# Reshaping an antibody interface with an Aeropyrum DUF424 protein

The antibody Fv covered a largely hydrophobic patch of β-strands on a DUF424 domain-containing protein from Aeropyrum. A helix, a glutamate-bearing loop and the target's aromatic C-terminal tail bordered the patch.

Target: MAMFYIRRVETPEGLVMVLVTDEDVMERAVYDEERGVRIIVSRSFYGGSLGTEADAIKTIEKADIIVLTGEKSVSIGVRMGLVNPDSVLEVKGIKQVQVFKFSY

Starting design: VH: QVQLVQSGAEVKKPGASVKVSCKASGYTLTGSLINWMRQAPGQGLEWMGWIIPNDDLPTYADKFQGRVTFTLDTSISTAYMELSRLRSDDTAVYYCARLQKEIKVLKYWGQGTLVTVSS VL: DVVMTQSPLSLPVTLGQPASISCRSSQSLLNDNGKNLLHWYLQKPGQSPQLLIYLASNRASGVPDRFSGSGSGTDFTLKISRVEAEDVGVYYCMQQKQLPLTFGQGTKLEIK

In silico complex, binder last:
């Protein structure tokens, strides 16, 4: 059973941000010099409690902003119908997507 | 109370870069979701993207991917938008904006920065 | 992308008469909680956009009650019951349901 780093943060605007990150991408940094883009998965920002896919889904359901990092994490968002495939950034095999989902 | 003050108008040549600043007054930008829009003369508003607080977590609209960079300097409560390889059709007023906490809707807009790109 | 289409694009109005602006989205703006993530802005000449109506029908703080918003899903309307001189400017609808955030083309309201 895959495990995920799950973190919940409240922004100054009062938005709930949830980060779900694959275990195998934590602490990685990758650069695409041609496009001038990068993905840096720092533990200080992306670190959190380890949980299952079910834990991640439950936390995502209450979020306003969702940051999914890694193939398995992005796949959760796809199965939940939240991810626009054109919005997924991929750098050297690491995927990341941000989803804006108002929970009014 | 919350006020966003932008840097002054700029004139640039094609191929150059421009960096527009957006300073928060009365509150820090630390952790704030900052949006960038632009408006070409006589035309409508276009969302360029936003930056989520902390290290290099911007989202850019596809049209600007590869040419735009958003950054945040929390020590002086200032956000930046840099657009490179400027073309004449980048002539526009550029705006920063943030959500109002109580309603979570874009409400606070900077005054705008005119960037003119001409030979 | 969600396409936002406004009509009319030009709206000359006699002072004191009503005005109505339509906004149509290419996708439903209704979220899972039954809220329409559609907002209206007025950009007065030489100014930044200012929020008028949020979530389709709620007036922002300080907005006169002659402004009202209605609609759901894909079809939305902004109404001004009696146009005043200070209402001149360009009106935009904007969707905040998904990225990229998108605006209508704008409706320029003028006093004739």
């Amino acid at each position: 059973m895959a495990m995920f780093y799950i973190r919940r943060v409240e922004t100054p605007e009062g938005l709930v941000m949830v980060l779900v990150t694959d275990e195998d991408v934590m602490e990685r940094a990758v650069y695409d010099e041609e496009r001038g883009v990068r993905i840096i998965v720092s533990r200080s920002f992306y670190g959190g409690s380890l949980g299952t896919e079910a834990d991640a889904i439950k936390t995502i359901e209450k979020a306003d902003i969702i940051v999914l990092t890694g193939e398995k994490s992005v796949s959760i968002g796809v199965r939940m119908g939240l991810v626009n495939p054109d919005s997924v950034l991929e750098v050297k095999g690491i995927k990341q997507v941000q989803v804006f989902k108002f929970s009014y | 109370q919350v006020q966003l003050v932008q840097s002054g108008a700029e004139v640039k040549k094609p191929g150059a870069s421009v960096k527009v600043s957006c300073k928060a007054s009365g509150y820090t930008l630390t952790g704030s979701l900052i949006n960038w829009m632009r408006q070409a003369p006589g035309q409508g508003l276009e969302w360029m993207g936003w930056i989520i607080p902390n290290d290099d977590l911007p989202t850019y609209a596809d049209k600007f991917q590869g040419r735009v960079t958003f950054t945040l300097d929390t020590s002086i409560s200032t956000a930046y938008m840099e657009l490179s390889r400027l073309r004449s059709d980048d002539t526009a007023v550029y705006y920063c904006a943030r959500l109002q906490k109580e309603i979570k809707v874009l409400k606070y807009w900077g005054q705008g920065t005119l960037v003119t790109v001409s030979s | 992308d969600v396409v936002m289409t406004q009509s009319p694009l030009s709206l000359p109005v006699t002072l004191g008469q009503p005005a109505s602006i339509s906004c149509r989205s290419s996708q439903s703006l209704l979220n899972d909680n039954g809220k329409n993530l559609l907002h209206w802005y007025l950009q007065k000449p030489g100014q930044s956009p200012q929020l008028l109506i949020y979530l389709a029908s709620n007036r922002a703080s300080g907005v006169p009650d002659r402004f009202s918003g209605s609609g759901s899903g894909t079809d939305f309307t902004l109404k001004i019951s009696r146009v005043e001189a200070e209402d001149v400017g360009v009106y935009y609808c904007m969707q905040q349901k998904q990225l990229p955030l998108t605006f209508g083309q704008g409706t320029k309201l003028e006093i004739k």

All structures and changes in binding came from computation, not experiment. Numbering is sequential along each chain and follows no antibody scheme. Binder residues are marked VH or VL, and unmarked residues belong to the target. Each candidate was made from, and compared with, the best design so far, called the incumbent.

## 1. VH W50M and VH P58T

VH Trp50 lay against Phe100 and hydrogen-bonded to Gln98, with which VH Pro58 made a backbone hydrogen bond. The mutations were predicted to stabilize the complex, and both were carried forward.

Methionine still met Phe100 but gave up the hydrogen bond, while threonine preserved the backbone bond. VH Leu33 also reached Thr11, and VL Asn33 bonded to the Ser103 backbone. A flexible side chain may have let the interface settle, although neither mutation was tested alone.

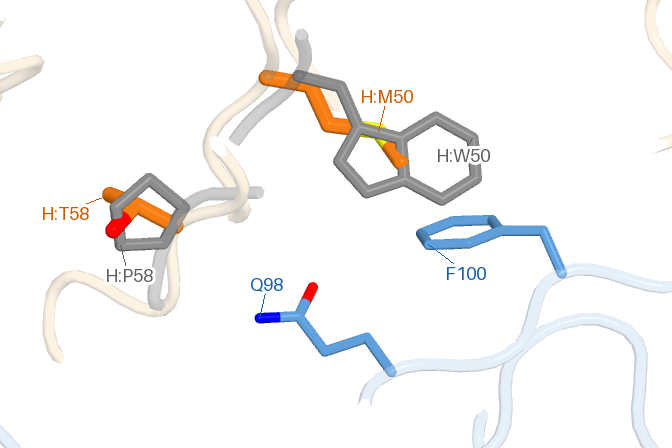
VH W50M and VH P58T beside Gln98 and Phe100, with old side chains gray, new ones orange and target residues blue. In every panel, a dashed line is a polar contact in that particular model; a bond that most other predictions lack is treated as absent in the text.

## 2. VL N31D and VL Q96R

VL Asn31 hydrogen-bonded to the backbone of Phe102, and VL Gln96 rested against the same residue. The candidate was far inferior by the score.

No reliable binding geometry emerged, so contacts could not explain the result. Placing charges beside a hydrophobic ring may have been costly.

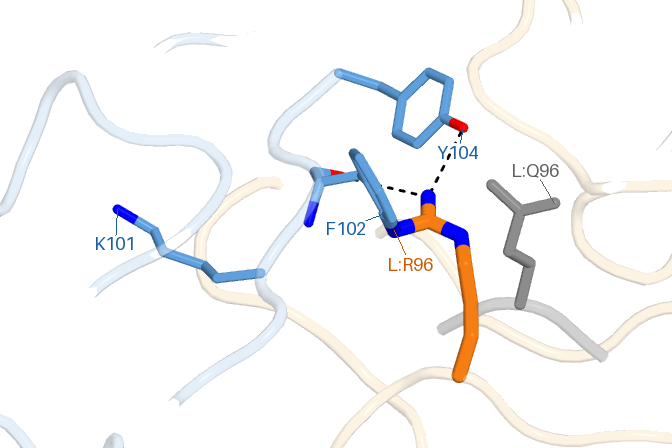
VL Q96R with Lys101, Phe102 and Tyr104.

## 3. VH L99K and VL N33S

VH Leu99 touched Glu13 and Leu15, while VL Asn33 hydrogen-bonded to the backbone of Ser103 and Tyr104. Predicted affinity fell.

Lysine stayed against Glu13, but both it and VH Leu33 lost Leu15. Serine only grazed Tyr104 and was probably too short to bond to the tail. Either loss could have mattered.

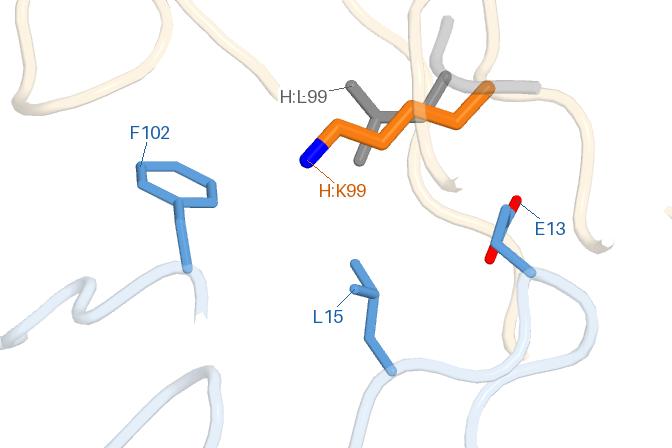
VH L99K with Glu13, Leu15 and Phe102.

## 4. VH M50F and VH I103P

VH Met50 contacted Phe100, and VH Ile103 lay at the margin of Tyr104. The predicted effect of replacing them was negative.

Phenylalanine kept Phe100 and proline pressed against Tyr104, but packing was lost between VH Leu33 and Thr11, VH Asn54 and Phe45, and VH Lys104 and Tyr104. The more rigid residues may have fitted at their neighbors' expense.

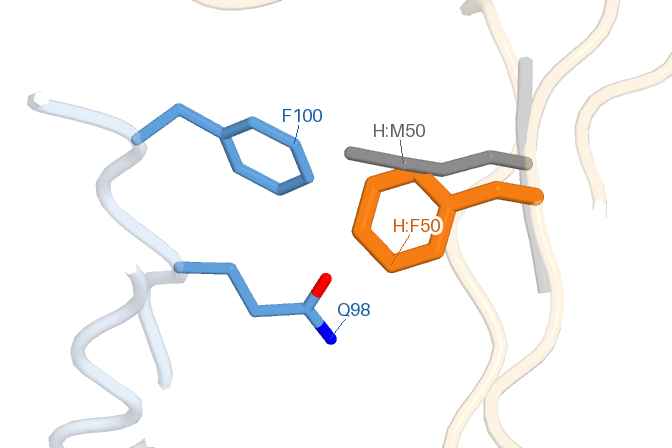
VH M50F beside Gln98 and Phe100.

## 5. VH L57Y and VH K101D

VH Leu57 sat among Phe45, Val67 and Gln98, and VH Lys101 lay along Glu13. The pair was predicted to destabilize the complex.

Tyrosine additionally reached Tyr46 and hydrogen-bonded to Gln96 and Gln98, whereas aspartate scarcely met Glu13. Exchanging a positive charge for a negative one near that glutamate plausibly outweighed any gain, though the larger ring may have carried its own cost.

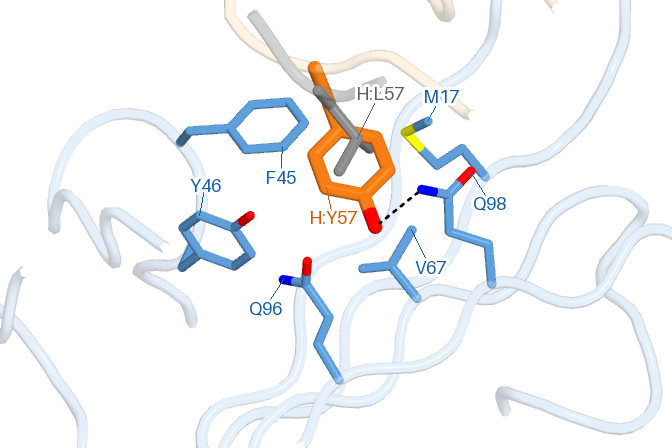
VH L57Y among Phe45, Tyr46, Val67, Gln96 and Gln98.

## 6. VH L33K, VH M50W and VH T59Q

VH Leu33 touched Thr11, Leu15 and Ile65 and made a backbone hydrogen bond with Glu13. VH Met50 met Phe100, and VH Thr59 hydrogen-bonded to Gln98. Predicted affinity fell sharply.

The antibody could not be placed on the target with confidence. Burying lysine at a hydrophobic site was a plausible cause, but the other mutations could not be excluded.

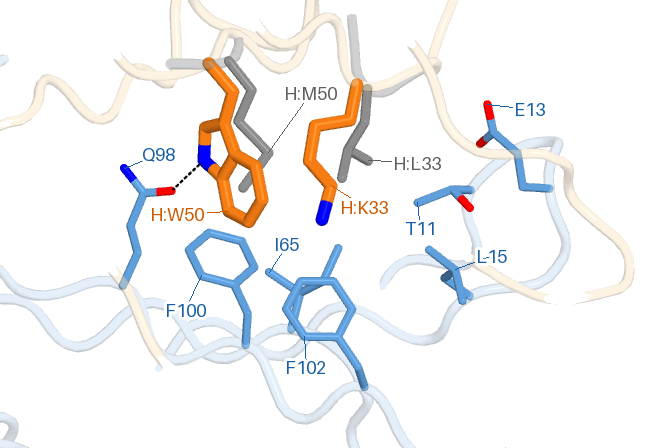
VH L33K and VH M50W with Thr11, Glu13, Leu15, Ile65, Gln98 and Phe100.

## 7. VH L99K and VL L99F

VH Leu99 contacted Glu13 and Leu15, while VL Leu99 rested on Phe100. Together the mutations were predicted to be harmful.

Phenylalanine spanned Phe100 and Phe102, but lysine merely brushed Glu13 and Phe102. VH Leu33 lost Thr11 and Leu15, and VL Asn33 lost its bond to Ser103. Leu15 packing had now suffered in both candidates containing VH L99K, suggesting that lysine disturbed this nonpolar region.

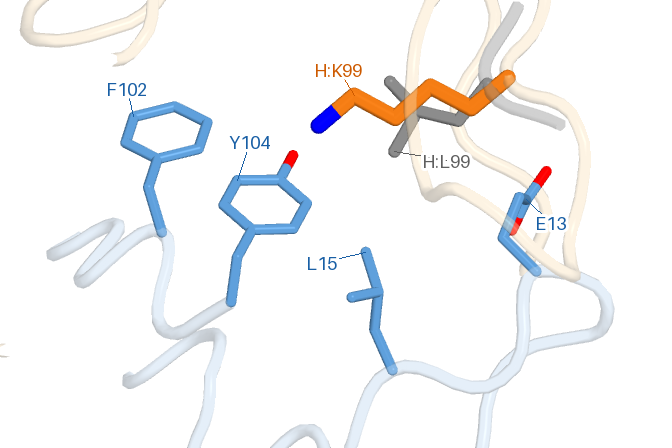
VH L99K with Glu13, Leu15, Phe102 and Tyr104.

## 8. VH E102N and VL K35Y

VH Glu102, in CDR-H3, had no consistent partner on the target, and VL Lys35 lay against Tyr104. Predicted affinity rose, and the candidate became the incumbent.

Asparagine formed a backbone-to-backbone hydrogen bond with Glu13, and tyrosine retained Tyr104. VH Tyr27 gained a hydrogen bond to Glu13 and VH Ser32 met Pro12, although VH Arg98 lost its salt bridge to Glu13 and VH Leu99 left Leu15. Removing a negative charge may have eased the acidic loop's approach, and aromatic packing at the tail may also have helped.

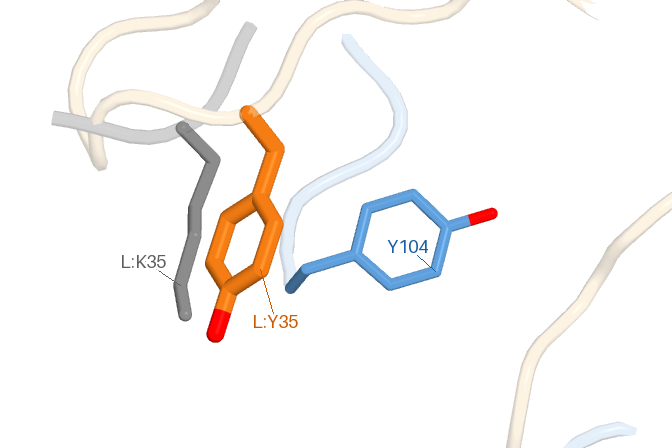
VL K35Y beside Tyr104.

## 9. VH P53F and VH N102E

VH Pro53 touched Met17, and VH Asn102 held the backbone bond to Glu13. This candidate was inferior by the score.

Phenylalanine contacted Phe45 instead of Met17. The restored glutamate disengaged, and the VH Tyr27 bond to Glu13 and VH Ser32 contact with Pro12 disappeared. That reversal supported a preference for a neutral residue at VH position 102, without isolating it.

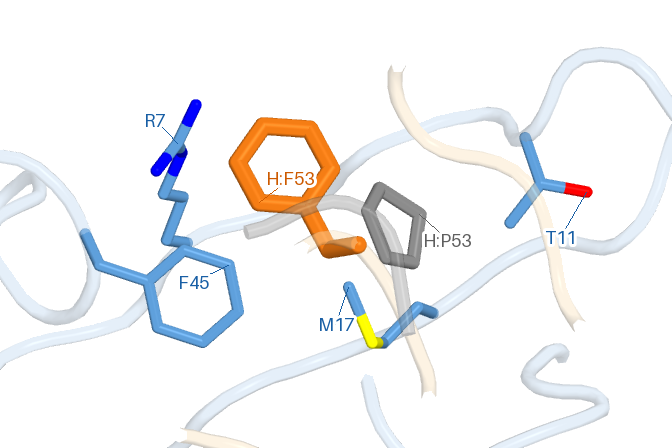
VH P53F with Arg7, Thr11, Met17 and Phe45.

## 10. VH S32R and VH T58H

VH Ser32 sat against Pro12, while VH Thr58 only skimmed Gln98. The predicted effect was strongly negative.

Arginine contacted Pro12 and Glu13, and histidine made a backbone hydrogen bond with Gln98. However, VH Tyr27 lost its packing against both loop residues and its bond to Glu13. Despite its complementary charge, arginine probably crowded out a useful neighbor.

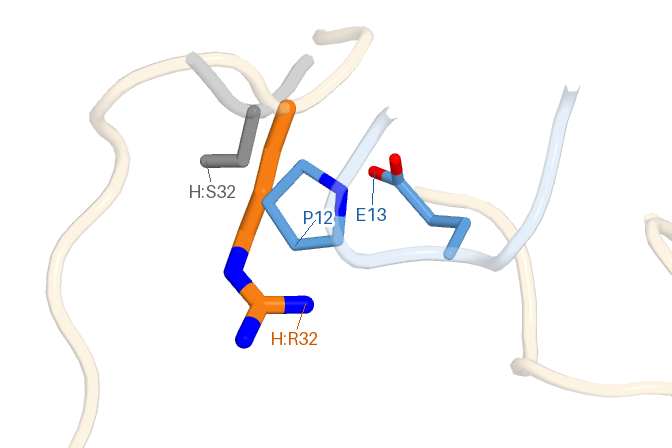
VH S32R beside Pro12 and Glu13.

## 11. VH G31R and VL L55M

VH Gly31 made glancing contact with Thr11 and Pro12, and VL Leu55 lay against Tyr104. The mutations were predicted to destabilize the complex.

Methionine preserved the Tyr104 contact. Arginine reached Val9 but came close to Arg7, and VH Tyr27 lost its bond to Glu13. Charge repulsion, or the loss of glycine's backbone freedom, may have unsettled CDR-H1.

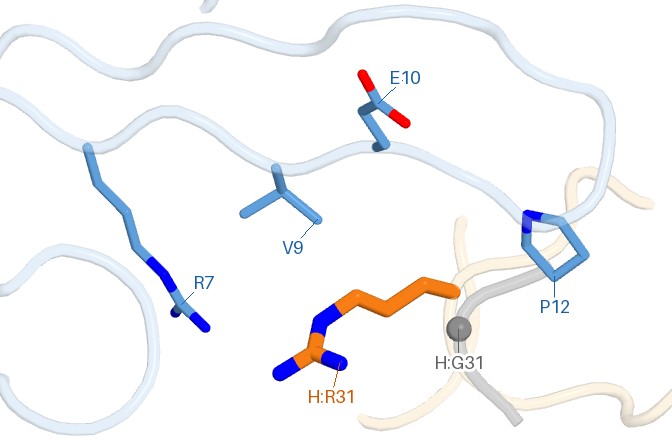
VH G31R with Arg7, Val9, Glu10 and Pro12.

## 12. VH S32F and VL L37Q

VH Ser32 touched Pro12, and VL Leu37 supported Tyr104. Their replacement was predicted to be very harmful.

Phenylalanine covered Pro12 and Glu13, and VH Tyr27 again lost its hold on both. The resemblance to arginine pointed to bulk as the problem. Glutamine still met Tyr104, though its polar amide may have suited the ring less well.

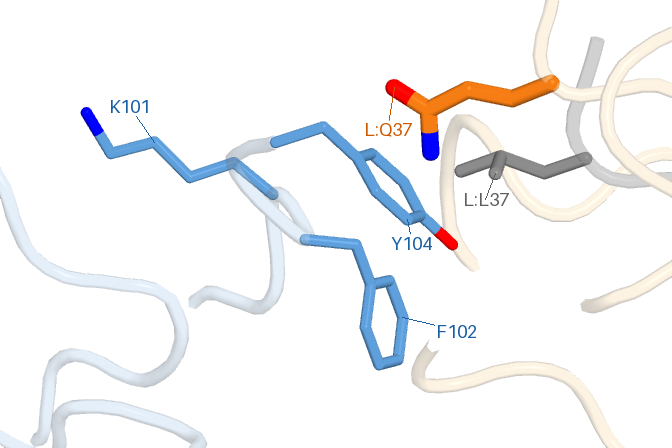
VL L37Q with Lys101, Phe102 and Tyr104.

## 13. VH L33R and VL Q98W

VH Leu33 contacted Leu15 and made a backbone hydrogen bond with Glu13, while VL Gln98 hardly reached Phe100. Predicted affinity fell steeply.

Arginine kept the backbone bond but touched Ile65 in place of Leu15, and tryptophan found Leu82 and Val83. CDR-H1 lost packing around Pro12 and Glu13. As with lysine earlier, a long charged side chain seemed poorly matched to the hydrophobic surface facing VH position 33.

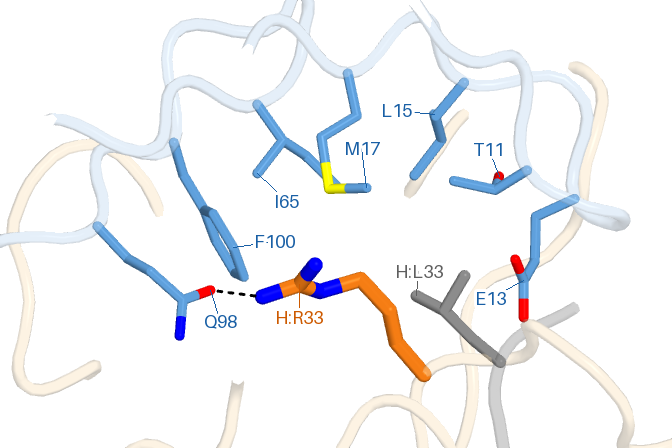
VH L33R among Thr11, Glu13, Leu15, Met17 and Ile65.

## 14. VH D55N, VL N33D and VL L99I

VH Asp55 made no lasting target contact, VL Asn33 hydrogen-bonded to the Tyr104 backbone, and VL Leu99 touched Phe100. The candidate was superior by the score, and all three mutations entered the incumbent.

Each new residue behaved like its predecessor, while VH Lys104 gained a hydrogen bond to the Ser103 backbone. The tail may have been better seated, but the contacts did not reveal which mutation helped.

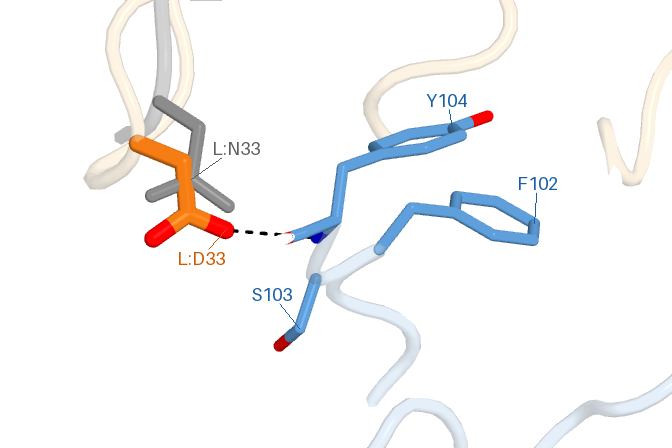
VL N33D beside Phe102, Ser103 and Tyr104.

## 15. VH S32W and VH T58N

VH Ser32 rested on Pro12, and VH Thr58 made a backbone hydrogen bond with Gln98. The predicted effect was negative.

Tryptophan spread across Val9, Thr11, Pro12, Glu13 and Met17, but VH Tyr27 and VH Thr28 lost their packing against the loop. Asparagine left Gln98, with VH Leu57 supplying a backbone bond instead. Once more, a large residue at VH position 32 appeared to gain contacts by displacing its neighbors.

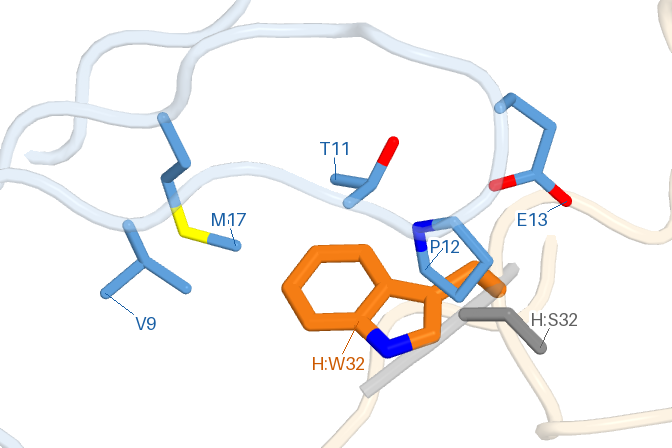
VH S32W with Val9, Thr11, Pro12, Glu13 and Met17.

## 16. VH Y27N and VH L57H

VH Tyr27 lay over Pro12 and Glu13 and hydrogen-bonded to the latter, while VH Leu57 touched Phe45, Val67 and Gln98. The pair was predicted to be harmful.

Histidine kept leucine's partners and added Met17. Asparagine lost touch with the target, and VH Thr28, VH Ser32 and VH Lys101 all left Pro12. Glu13 gained a hydrogen bond from VH Ser32 and a salt bridge with VH Arg98, but these apparently did not compensate for the lost packing.

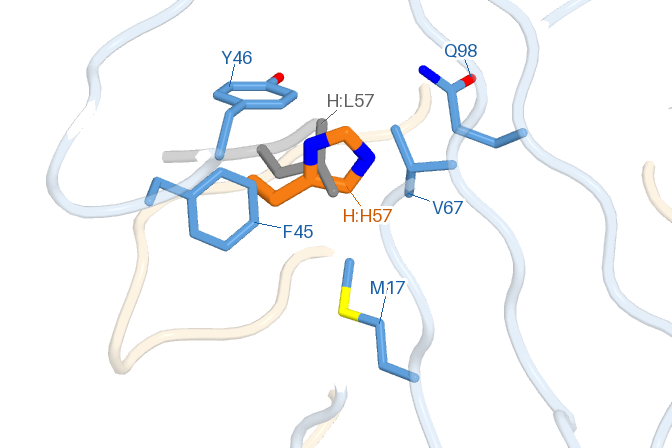
VH L57H among Met17, Phe45, Tyr46, Val67 and Gln98.

## The final design and its lessons

Candidate 14 was the best overall, far superior to the start by the score and with a confidently predicted interface. It carried VH W50M, D55N, P58T and E102N, together with VL N33D, K35Y and L99I.

Final design: VH: QVQLVQSGAEVKKPGASVKVSCKASGYTLTGSLINWMRQAPGQGLEWMGMIIPNNDLTTYADKFQGRVTFTLDTSISTAYMELSRLRSDDTAVYYCARLQKNIKVLKYWGQGTLVTVSS VL: DVVMTQSPLSLPVTLGQPASISCRSSQSLLNDDGYNLLHWYLQKPGQSPQLLIYLASNRASGVPDRFSGSGSGTDFTLKISRVEAEDVGVYYCMQQKQIPLTFGQGTKLEIK

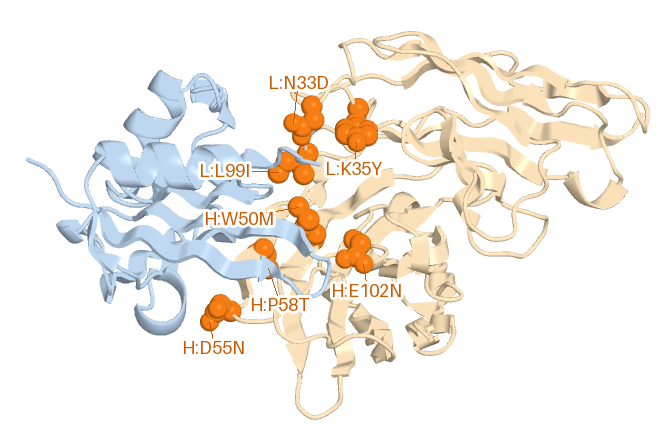
The final complex, with the target pale blue, the binder pale orange and side chains that differ from the start as orange spheres.

Because mutations always came in groups, preferences at single positions remained inferences. At the Pro12–Glu13 loop, the predictions favored an aromatic hydrogen-bond donor, VH Tyr27, beside a small VH Ser32, with positive VH Lys101 and neutral VH Asn102 nearby.

Over the strands and neighboring helix, they favored nonaromatic hydrophobic side chains: VH Leu33 against Leu15 and Ile65, VH Ile52 against Met17, VH Leu57 against Phe45 and Val67, and VH Met50 and VL Ile99 against Phe100. VH Thr58 and VH Thr59 added hydrogen bonds to Gln98.

At the tail, the favored design surrounded Tyr104 with VL Tyr35, VL Leu37 and VL Leu55. Polar VL Asn31 and VL Asp33 held the backbone, as did VH Lys104, which also formed a salt bridge with Asp64.

The predictions disfavored bulk at VH position 32, acidic residues at VH positions 101 and 102, and positive charge at VH positions 31, 33 and 99 or VL position 96. Overall, they favored side chains that left their neighbors' packing intact over those that simply touched more of the target.